Side-chain replacements in a minibinder against an archaeal response regulator receiver protein

The target was a response regulator receiver protein from Archaea.

Target sequence: MGIKILLVDDNEELLKLYSIFLKRYEVITAKNGKEGVELYMKYNPDLVIMDIKMPVMDGIEATKAIKEYDKDAKIIGATAYHDKYAEKMLEAGALVVMKKPFKYREILDLIEKYI

Starting binder sequence: SKNLSGEEREELAKANAEIKKLLKKSAIILKKDIKAAAARGNKEGYKLAKKYHRFMKQVSDALEGLDNLRIAKEIVKLLKGFVKFYKKKVKLLQ

Predicted structure:
Amino acid sequence: MGIKILLVDDNEELLKLYSIFLKRYEVITAKNGKEGVELYMKYNPDLVIMDIKMPVMDGIEATKAIKEYDKDAKIIGATAYHDKYAEKMLEAGALVVMKKPFKYREILDLIEKYI
Amino acid sequence: SKNLSGEEREELAKANAEIKKLLKKSAIILKKDIKAAAARGNKEGYKLAKKYHRFMKQVSDALEGLDNLRIAKEIVKLLKGFVKFYKKKVKLLQ
Repeated sequence: MGIKILLVDDNEELLKLYSIFLKRYEVITAKNGKEGVELYMKYNPDLVIMDIKMPVMDGIEATKAIKEYDKDAKIIGATAYHDKYAEKMLEAGALVVMKKPFKYREILDLIEKYI
Repeated sequence: SKNLSGEEREELAKANAEIKKLLKKSAIILKKDIKAAAARGNKEGYKLAKKYHRFMKQVSDALEGLDNLRIAKEIVKLLKGFVKFYKKKVKLLQ
């Protein structure tokens, strides 16, 4: 019914913070890329915010898997600092890569732009 | 021009002040615990305190320009819950 956002990040505390920022949306959280891919397939979220560096399955691998499943998937990459990972994330199919942590207004504006 | 009522602006100011107070108090406690854990060779306590000191900084940076009362109130709840959780976890490590 409403807009579904999938947040994928191994930092549980940031997931809690972002979930508060995004309370206007239906928020689904995943702690690694594998869980993110599984939840994407289960819930068909309208947008994914995908951390790049994670254990089990990183965000680049997860983005490739999701885009292979759903070519129209909307995925925003999140990175701490390194431009080299941003390039690979964009090549994997991310719409844009943004620097963490997201400011409150920044994450809202980003979602409104792509959904 | 005004986007919030006078009452809402006062509530937002109170919430933002509480956030600043909780972040400052938490940072002081965490810095102290980092030093104490290092001095005692408490590796688990050190990792925990360092992790949450970083998180407090991330929260502070993320909240720049926060002008939403409902979100500010939820952040106060988050930070208070964190203080209780951290105190409990530290007690278990001692």

All structures and binding outcomes described here were computed, and none was measured.

Trial 1 changed the starting binder, the first template, by replacing Lys51 in helix 2 with Arg and Glu74 in helix 3 with Ala. The pair was predicted to be tolerated, leaving the template unchanged. Arg51 formed a salt bridge with target Glu13, which lysine had only grazed, while Ala74 stayed against target Ile20 but lost the bridge to Lys23. Gain and loss may have cancelled.

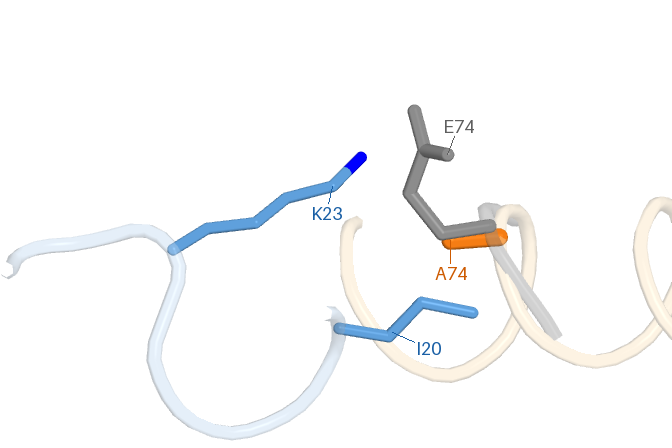
Glu74 to Ala, with the old side chain gray, the new one orange, and target Ile20 and Lys23 blue. Here and below, any dashes link polar atoms that lie close in one sampled model; only those that persist from model to model count as bonds in the text.

Trial 2, Leu63 to Tyr in helix 2 with Ile75 to Phe in helix 3, was computed to be highly unfavorable. The original residues had rested against target Phe21 and Ile20, respectively, and the variant could not be placed reliably. The rings were perhaps too bulky for this hydrophobic patch.

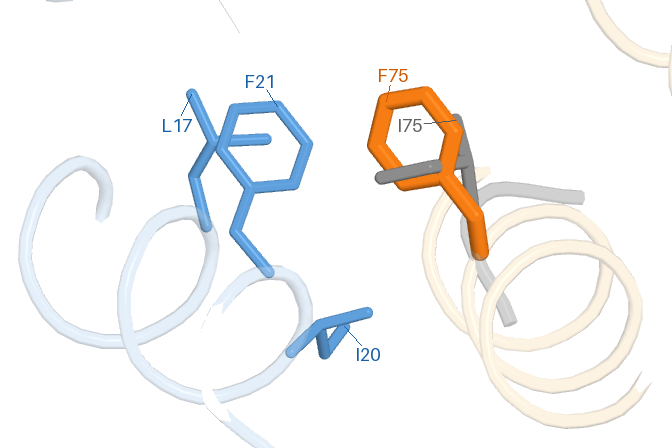
Ile75 to Phe beside target Leu17, Ile20 and Phe21.

Trial 3 made two helix 2 replacements, Gln58 to Leu and Ala62 to Trp, and predicted affinity fell. Leu58 kept target Pro101 but lost Leu14. Trp62 lay along target Pro101, Phe102 and Lys103, giving up alanine's Phe21 contact and backbone hydrogen bond to Tyr104. Binder Glu64 also lost its salt bridge to target Lys103, suggesting that the indole disturbed a close fit.

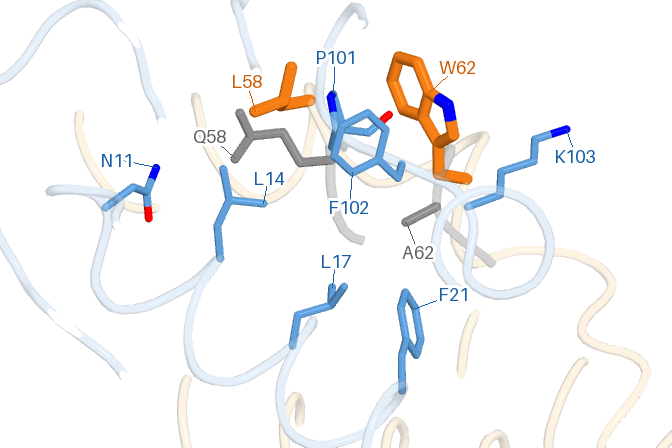
Ala62 to Trp and Gln58 to Leu near target Leu14, Phe21, Pro101 and Lys103.

Trial 4, Tyr52 to Lys and Ala62 to Gln in helix 2, was predicted to be very damaging. Lys52 added a salt bridge to the existing contact with target Glu13. However, Gln62 met target Pro101 and Lys103 instead of Phe21 and Tyr104, and binder Glu64 again lost its bridge, hinting that position 62 needed to stay small.

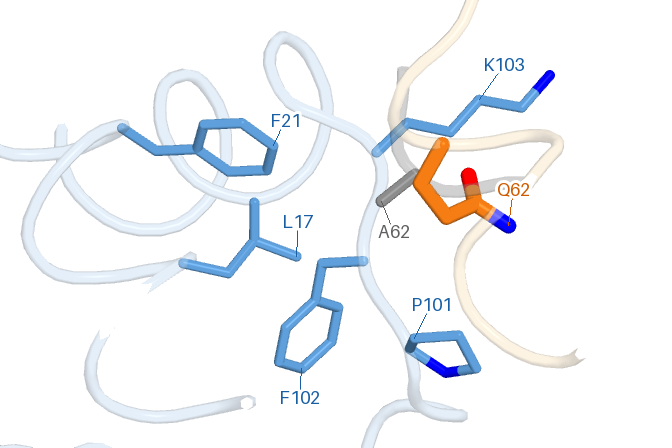
Ala62 to Gln near target Phe21, Pro101 and Lys103.

Trial 5 combined Tyr52 to Asn with Glu74 to Lys, and predicted affinity rose sharply. Asn52 let go of target Glu13, while Lys74 lay against target Ile20 and Lys23, putting like charges where a salt bridge had been. Neither obviously explained the gain. Binder Phe55, though, moved from target Glu13 to the Asp10 and Asn11 loop and gained a backbone hydrogen bond to Asn11, so helix 2 may have found a better seat. This design became the template.

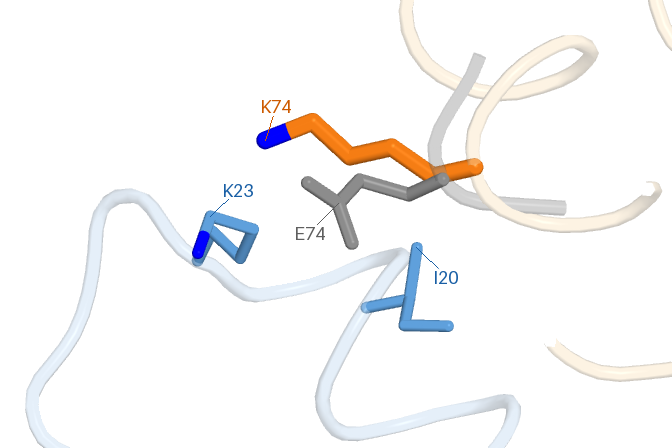
Glu74 to Lys beside target Ile20 and Lys23.

Trial 6, Leu63 to Phe with Ile71 to Leu in helix 3, was far inferior by the score. In the template, Leu63 touched target Leu17 and Phe21, and Ile71 nestled among target Ile20, Phe21 and Tyr104. No dependable binding arrangement remained. Both replacements were hydrophobic, so shape probably mattered too.

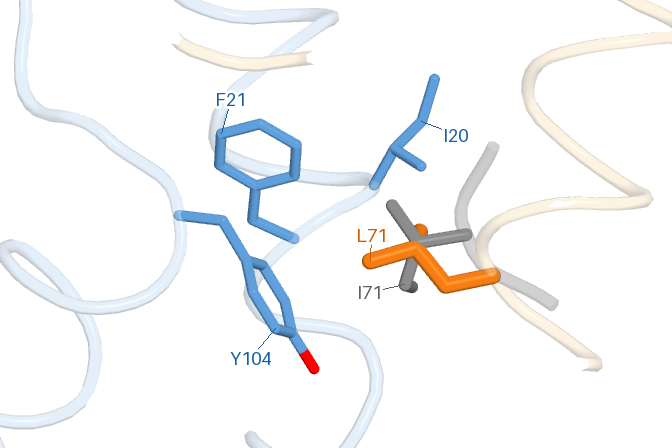
Ile71 to Leu among target Ile20, Phe21 and Tyr104.

Trial 7 paired Asp67 to Asn, in the loop between helices 2 and 3, with Ile71 to Val. The result was expected to be a much weaker binder. Neutral Asn67 lost the salt bridge to target Arg105 and only brushed Tyr104, while the shorter Val71 no longer reached target Ile20. Binder Phe55 also slid back to target Glu13.

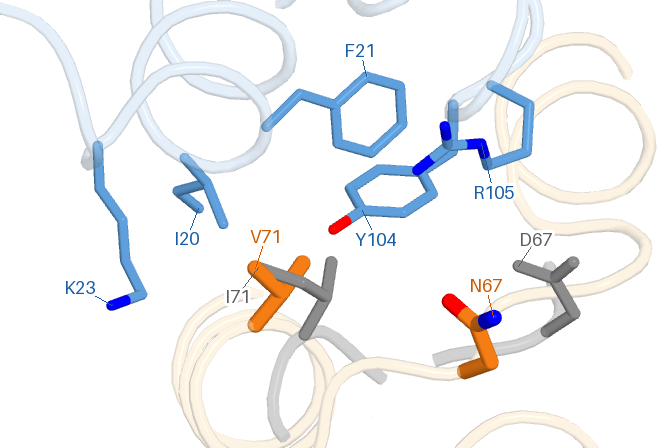
Ile71 to Val and Asp67 to Asn near target Ile20, Tyr104 and Arg105.

Trial 8 introduced Leu63 to Lys and Lys74 to Ile, and predicted affinity fell steeply. Ile74 still touched target Ile20 and Lys23, but Lys63 abandoned target Leu17 and Phe21, and the binder shifted. A charge likely suited that nonpolar surface poorly.

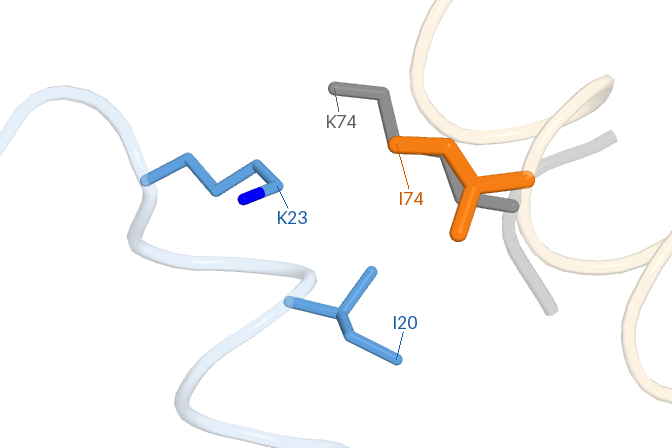
Lys74 to Ile beside target Ile20 and Lys23.

Trial 9, Leu66 to Ile in the loop and Leu78 to Phe in helix 3, was computed to be strongly unfavorable. Ile66 stayed on target Tyr104, whereas Phe78 retained target Lys16 and Ile20 but lost Leu17. Binder Phe55 also lost its hydrogen bond. The rigid ring at 78 may have fitted less well than leucine.

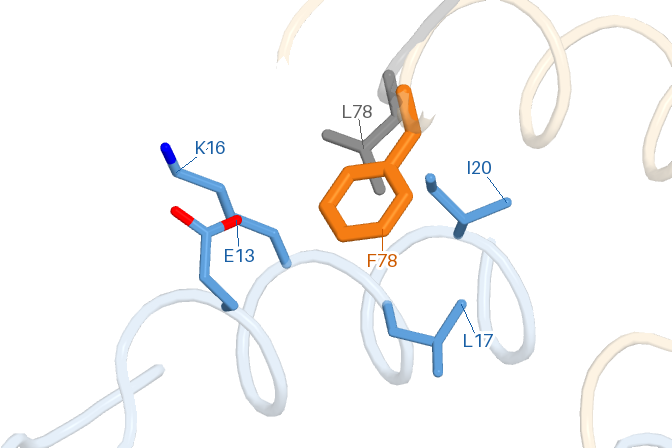
Leu78 to Phe near target Lys16, Leu17 and Ile20.

Trial 10, Phe55 to His in helix 2 with Leu78 to Arg, was predicted to be tolerated and was not carried forward. His55 preserved the contacts with target Asp10 and Asn11, including the backbone hydrogen bond. Arg78 lost target Leu17 and only skimmed Lys16 and Ile20, while binder Gln58 regained target Pro101, possibly compensating.

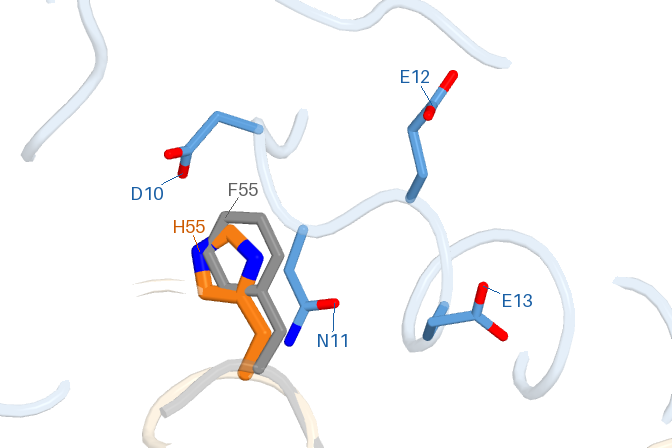
Phe55 to His beside target Asp10 and Asn11.

Trial 11, Ala62 to Phe with Asn68 to Pro in the loop, was predicted to be severely damaging. Ala62 had touched target Pro101, and Asn68 had hydrogen-bonded to target Tyr104. The variant's placement was uncertain. Crowding at 62, or proline's constrained backbone and missing amide side chain, could have been responsible.

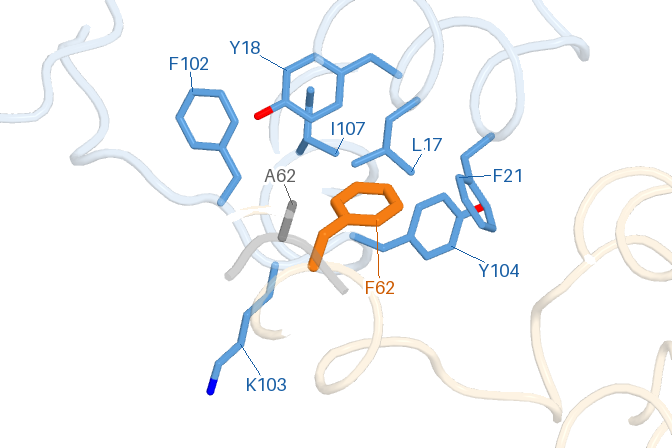
Ala62 to Phe near target Phe21, Phe102 and Tyr104.

Trial 12, Asn68 to Met and Ile71 to Met, was markedly inferior by the score. Both original residues had contacted target Tyr104, and no trustworthy complex emerged without them. Flexible methionine presumably reproduced neither asparagine's hydrogen bond nor isoleucine's branched shape.

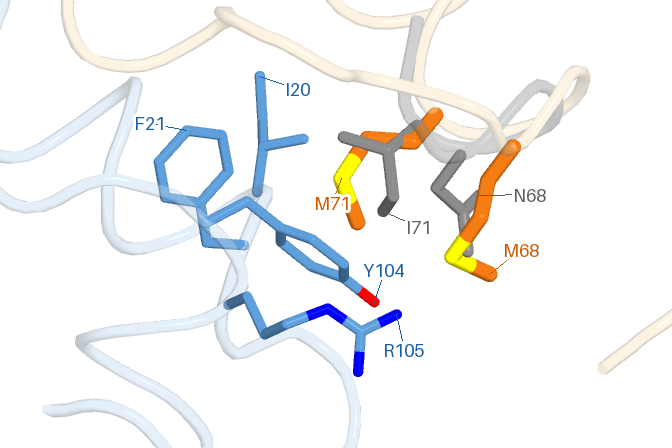
Ile71 to Met and Asn68 to Met near target Ile20, Phe21 and Tyr104.

Trial 13 joined Lys2 to Tyr, near the binder's N-terminus, with Gln58 to Arg, and predicted affinity fell greatly. Position 2 made no lasting contact either way. Arg58 touched target Pro101 in place of glutamine's hydrogen bond to target Asn11, and binder Phe55 lost its own bond to Asn11. Loosening that polar attachment was a plausible cause.

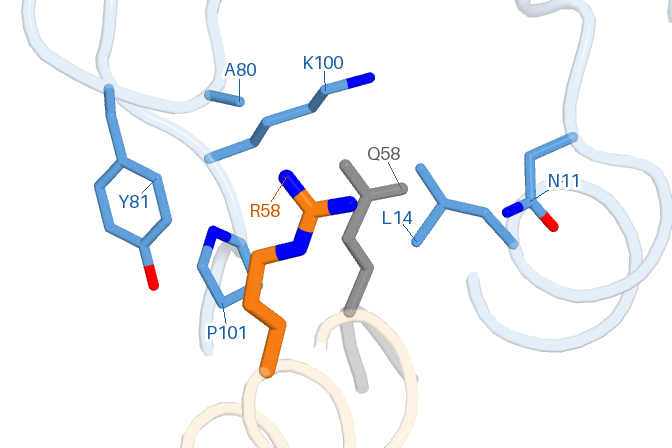
Gln58 to Arg near target Asn11, Lys100 and Pro101.

Trial 14, Lys74 to Ser and Ile75 to Trp, was computed to be very unfavorable. Lys74 had lain against target Ile20 and Lys23, and Ile75 against target Leu17 and Ile20. As in trial 2, a design with a ring at 75 could not be positioned reliably, suggesting limited room.

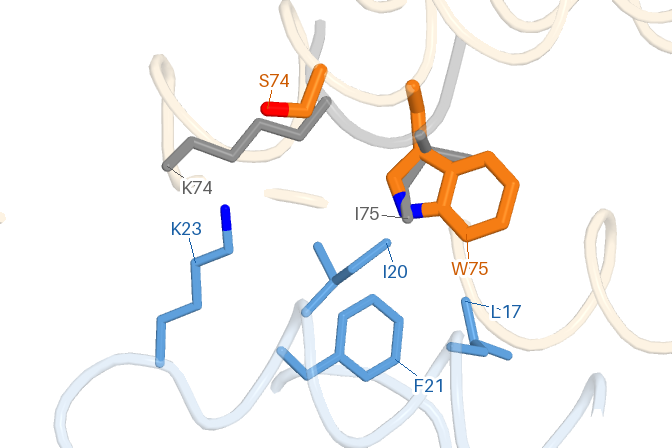
Ile75 to Trp and Lys74 to Ser near target Leu17, Ile20 and Lys23.

Trial 15, Ile71 to Lys and Lys74 to Leu, was expected to give a far weaker binder. Both positions kept their neighbors, and Lys71 even added hydrogen bonds to target Tyr104 and the Phe21 backbone. These may not have repaid the cost of burying a charge, and binder Phe55 also left target Asp10 and Asn11.

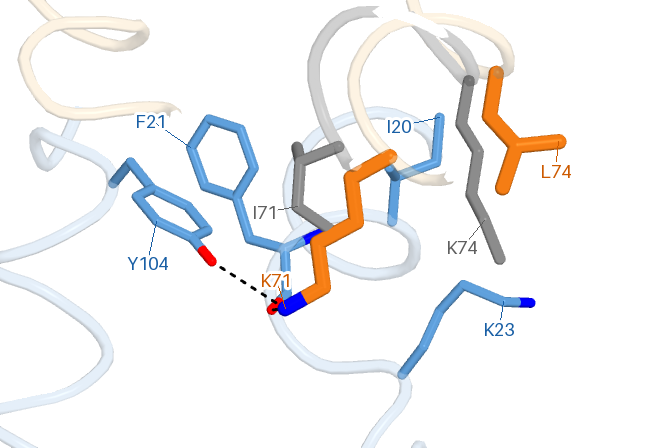
Ile71 to Lys and Lys74 to Leu near target Ile20, Phe21, Lys23 and Tyr104.

Trial 16, Phe55 to Leu and Ile75 to Tyr, was predicted to be highly damaging. Leu55 held target Asn11 but lost Asp10. Tyr75 still touched target Leu17 and Ile20, although binder Leu78 lost target Lys16. Either removing the ring at 55 or adding one at 75 could have spoiled the fit.

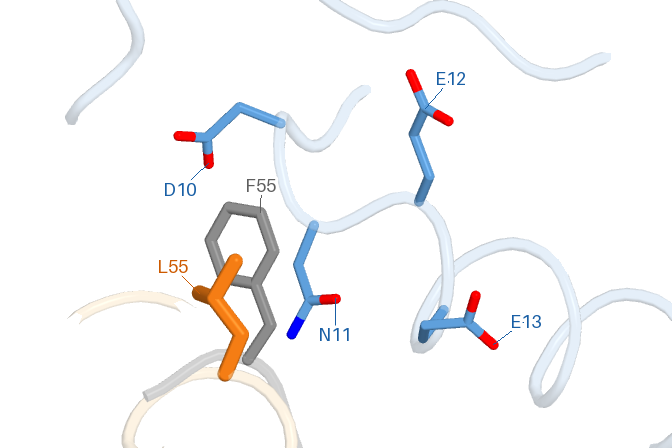
Phe55 to Leu beside target Asp10 and Asn11.

Trial 17 brought Ile75 to Lys and Leu78 to Val, and predicted affinity fell sharply. Lys75 kept target Leu17 but lost Ile20, and Val78 made no consistent contact. Binder Phe82 lost target Lys16, and binder Tyr86 lost its hydrogen bond to target Glu13, suggesting that this stretch of helix 3 had loosened.

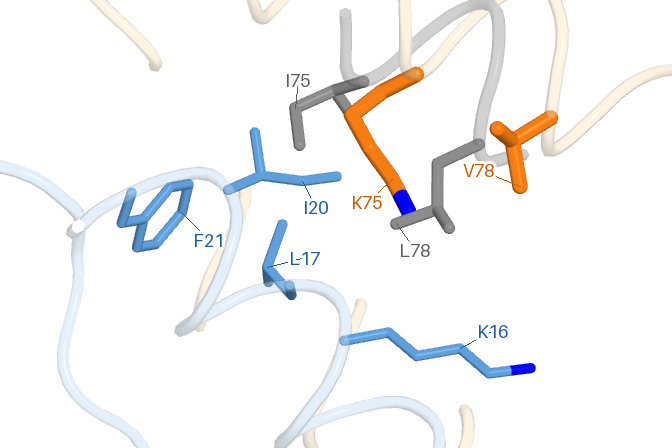
Ile75 to Lys and Leu78 to Val near target Lys16, Leu17 and Ile20.

Trial 18, Phe55 to His and Asp61 to Asn in helix 2, was predicted to be advantageous and became the template. His55 kept target Asp10 and Asn11, Asn61 kept target Pro101, and binder Gln58 gained Pro101. That contact had also appeared in trial 10 without a net benefit, so the contacts did not fully explain the improvement or single out either replacement.

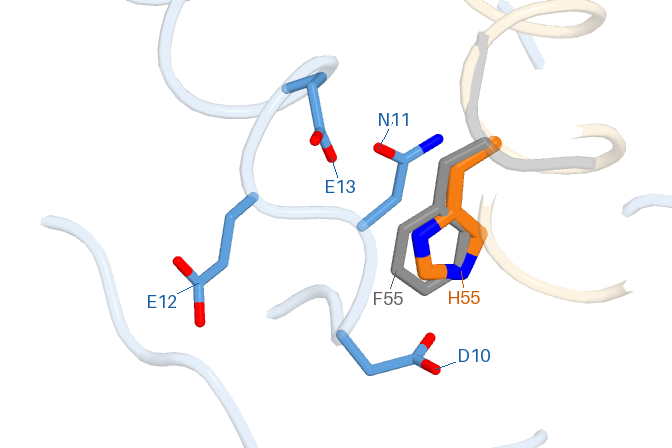
Phe55 to His near target Asp10, Asn11 and Glu13.

The best design overall carried Tyr52 to Asn, Phe55 to His, Asp61 to Asn and Glu74 to Lys. It was expected to be a much stronger binder than the start, with a confidently predicted interface.

Final sequence: SKNLSGEEREELAKANAEIKKLLKKSAIILKKDIKAAAARGNKEGYKLAKKNHRHMKQVSNALEGLDNLRIAKKIVKLLKGFVKFYKKKVKLLQ

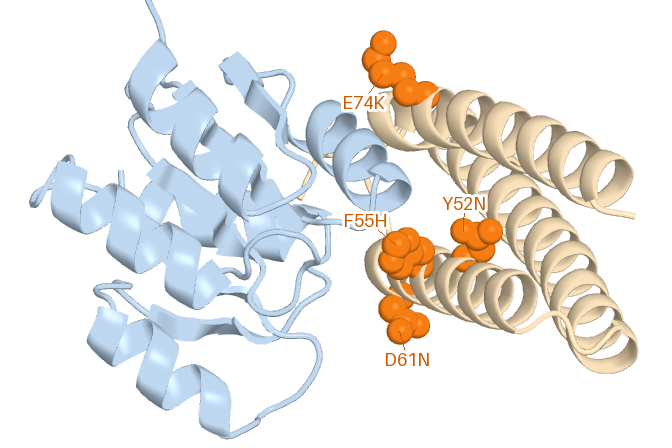
The final complex, with the target pale blue, the binder pale orange and side chains differing from the start as orange spheres.

Because replacements came in pairs, preferences at single positions remained inferences. The predictions favored an aliphatic core of binder Leu63, Ile71 and Ile75 against target Leu17, Ile20, Phe21 and Tyr104, with a small alanine at 62. In the binder's loop, they favored Leu66 and Asn68 at target Tyr104, and acidic Glu64 and Asp67 opposite target Lys103 and Arg105. Near target Asp10 and Asn11, they favored a binder with His or Phe at 55 and a hydrogen-bonding Gln58.

The predicted gains came outside the binder's contact core, from Asn52 with Lys74 and from His55 with Asn61. Binder position 78 kept leucine, although arginine was tolerated alongside His55. The predictions argued against enlarging position 62, placing rings or charges at 63 or 75, and altering Ile71 even conservatively.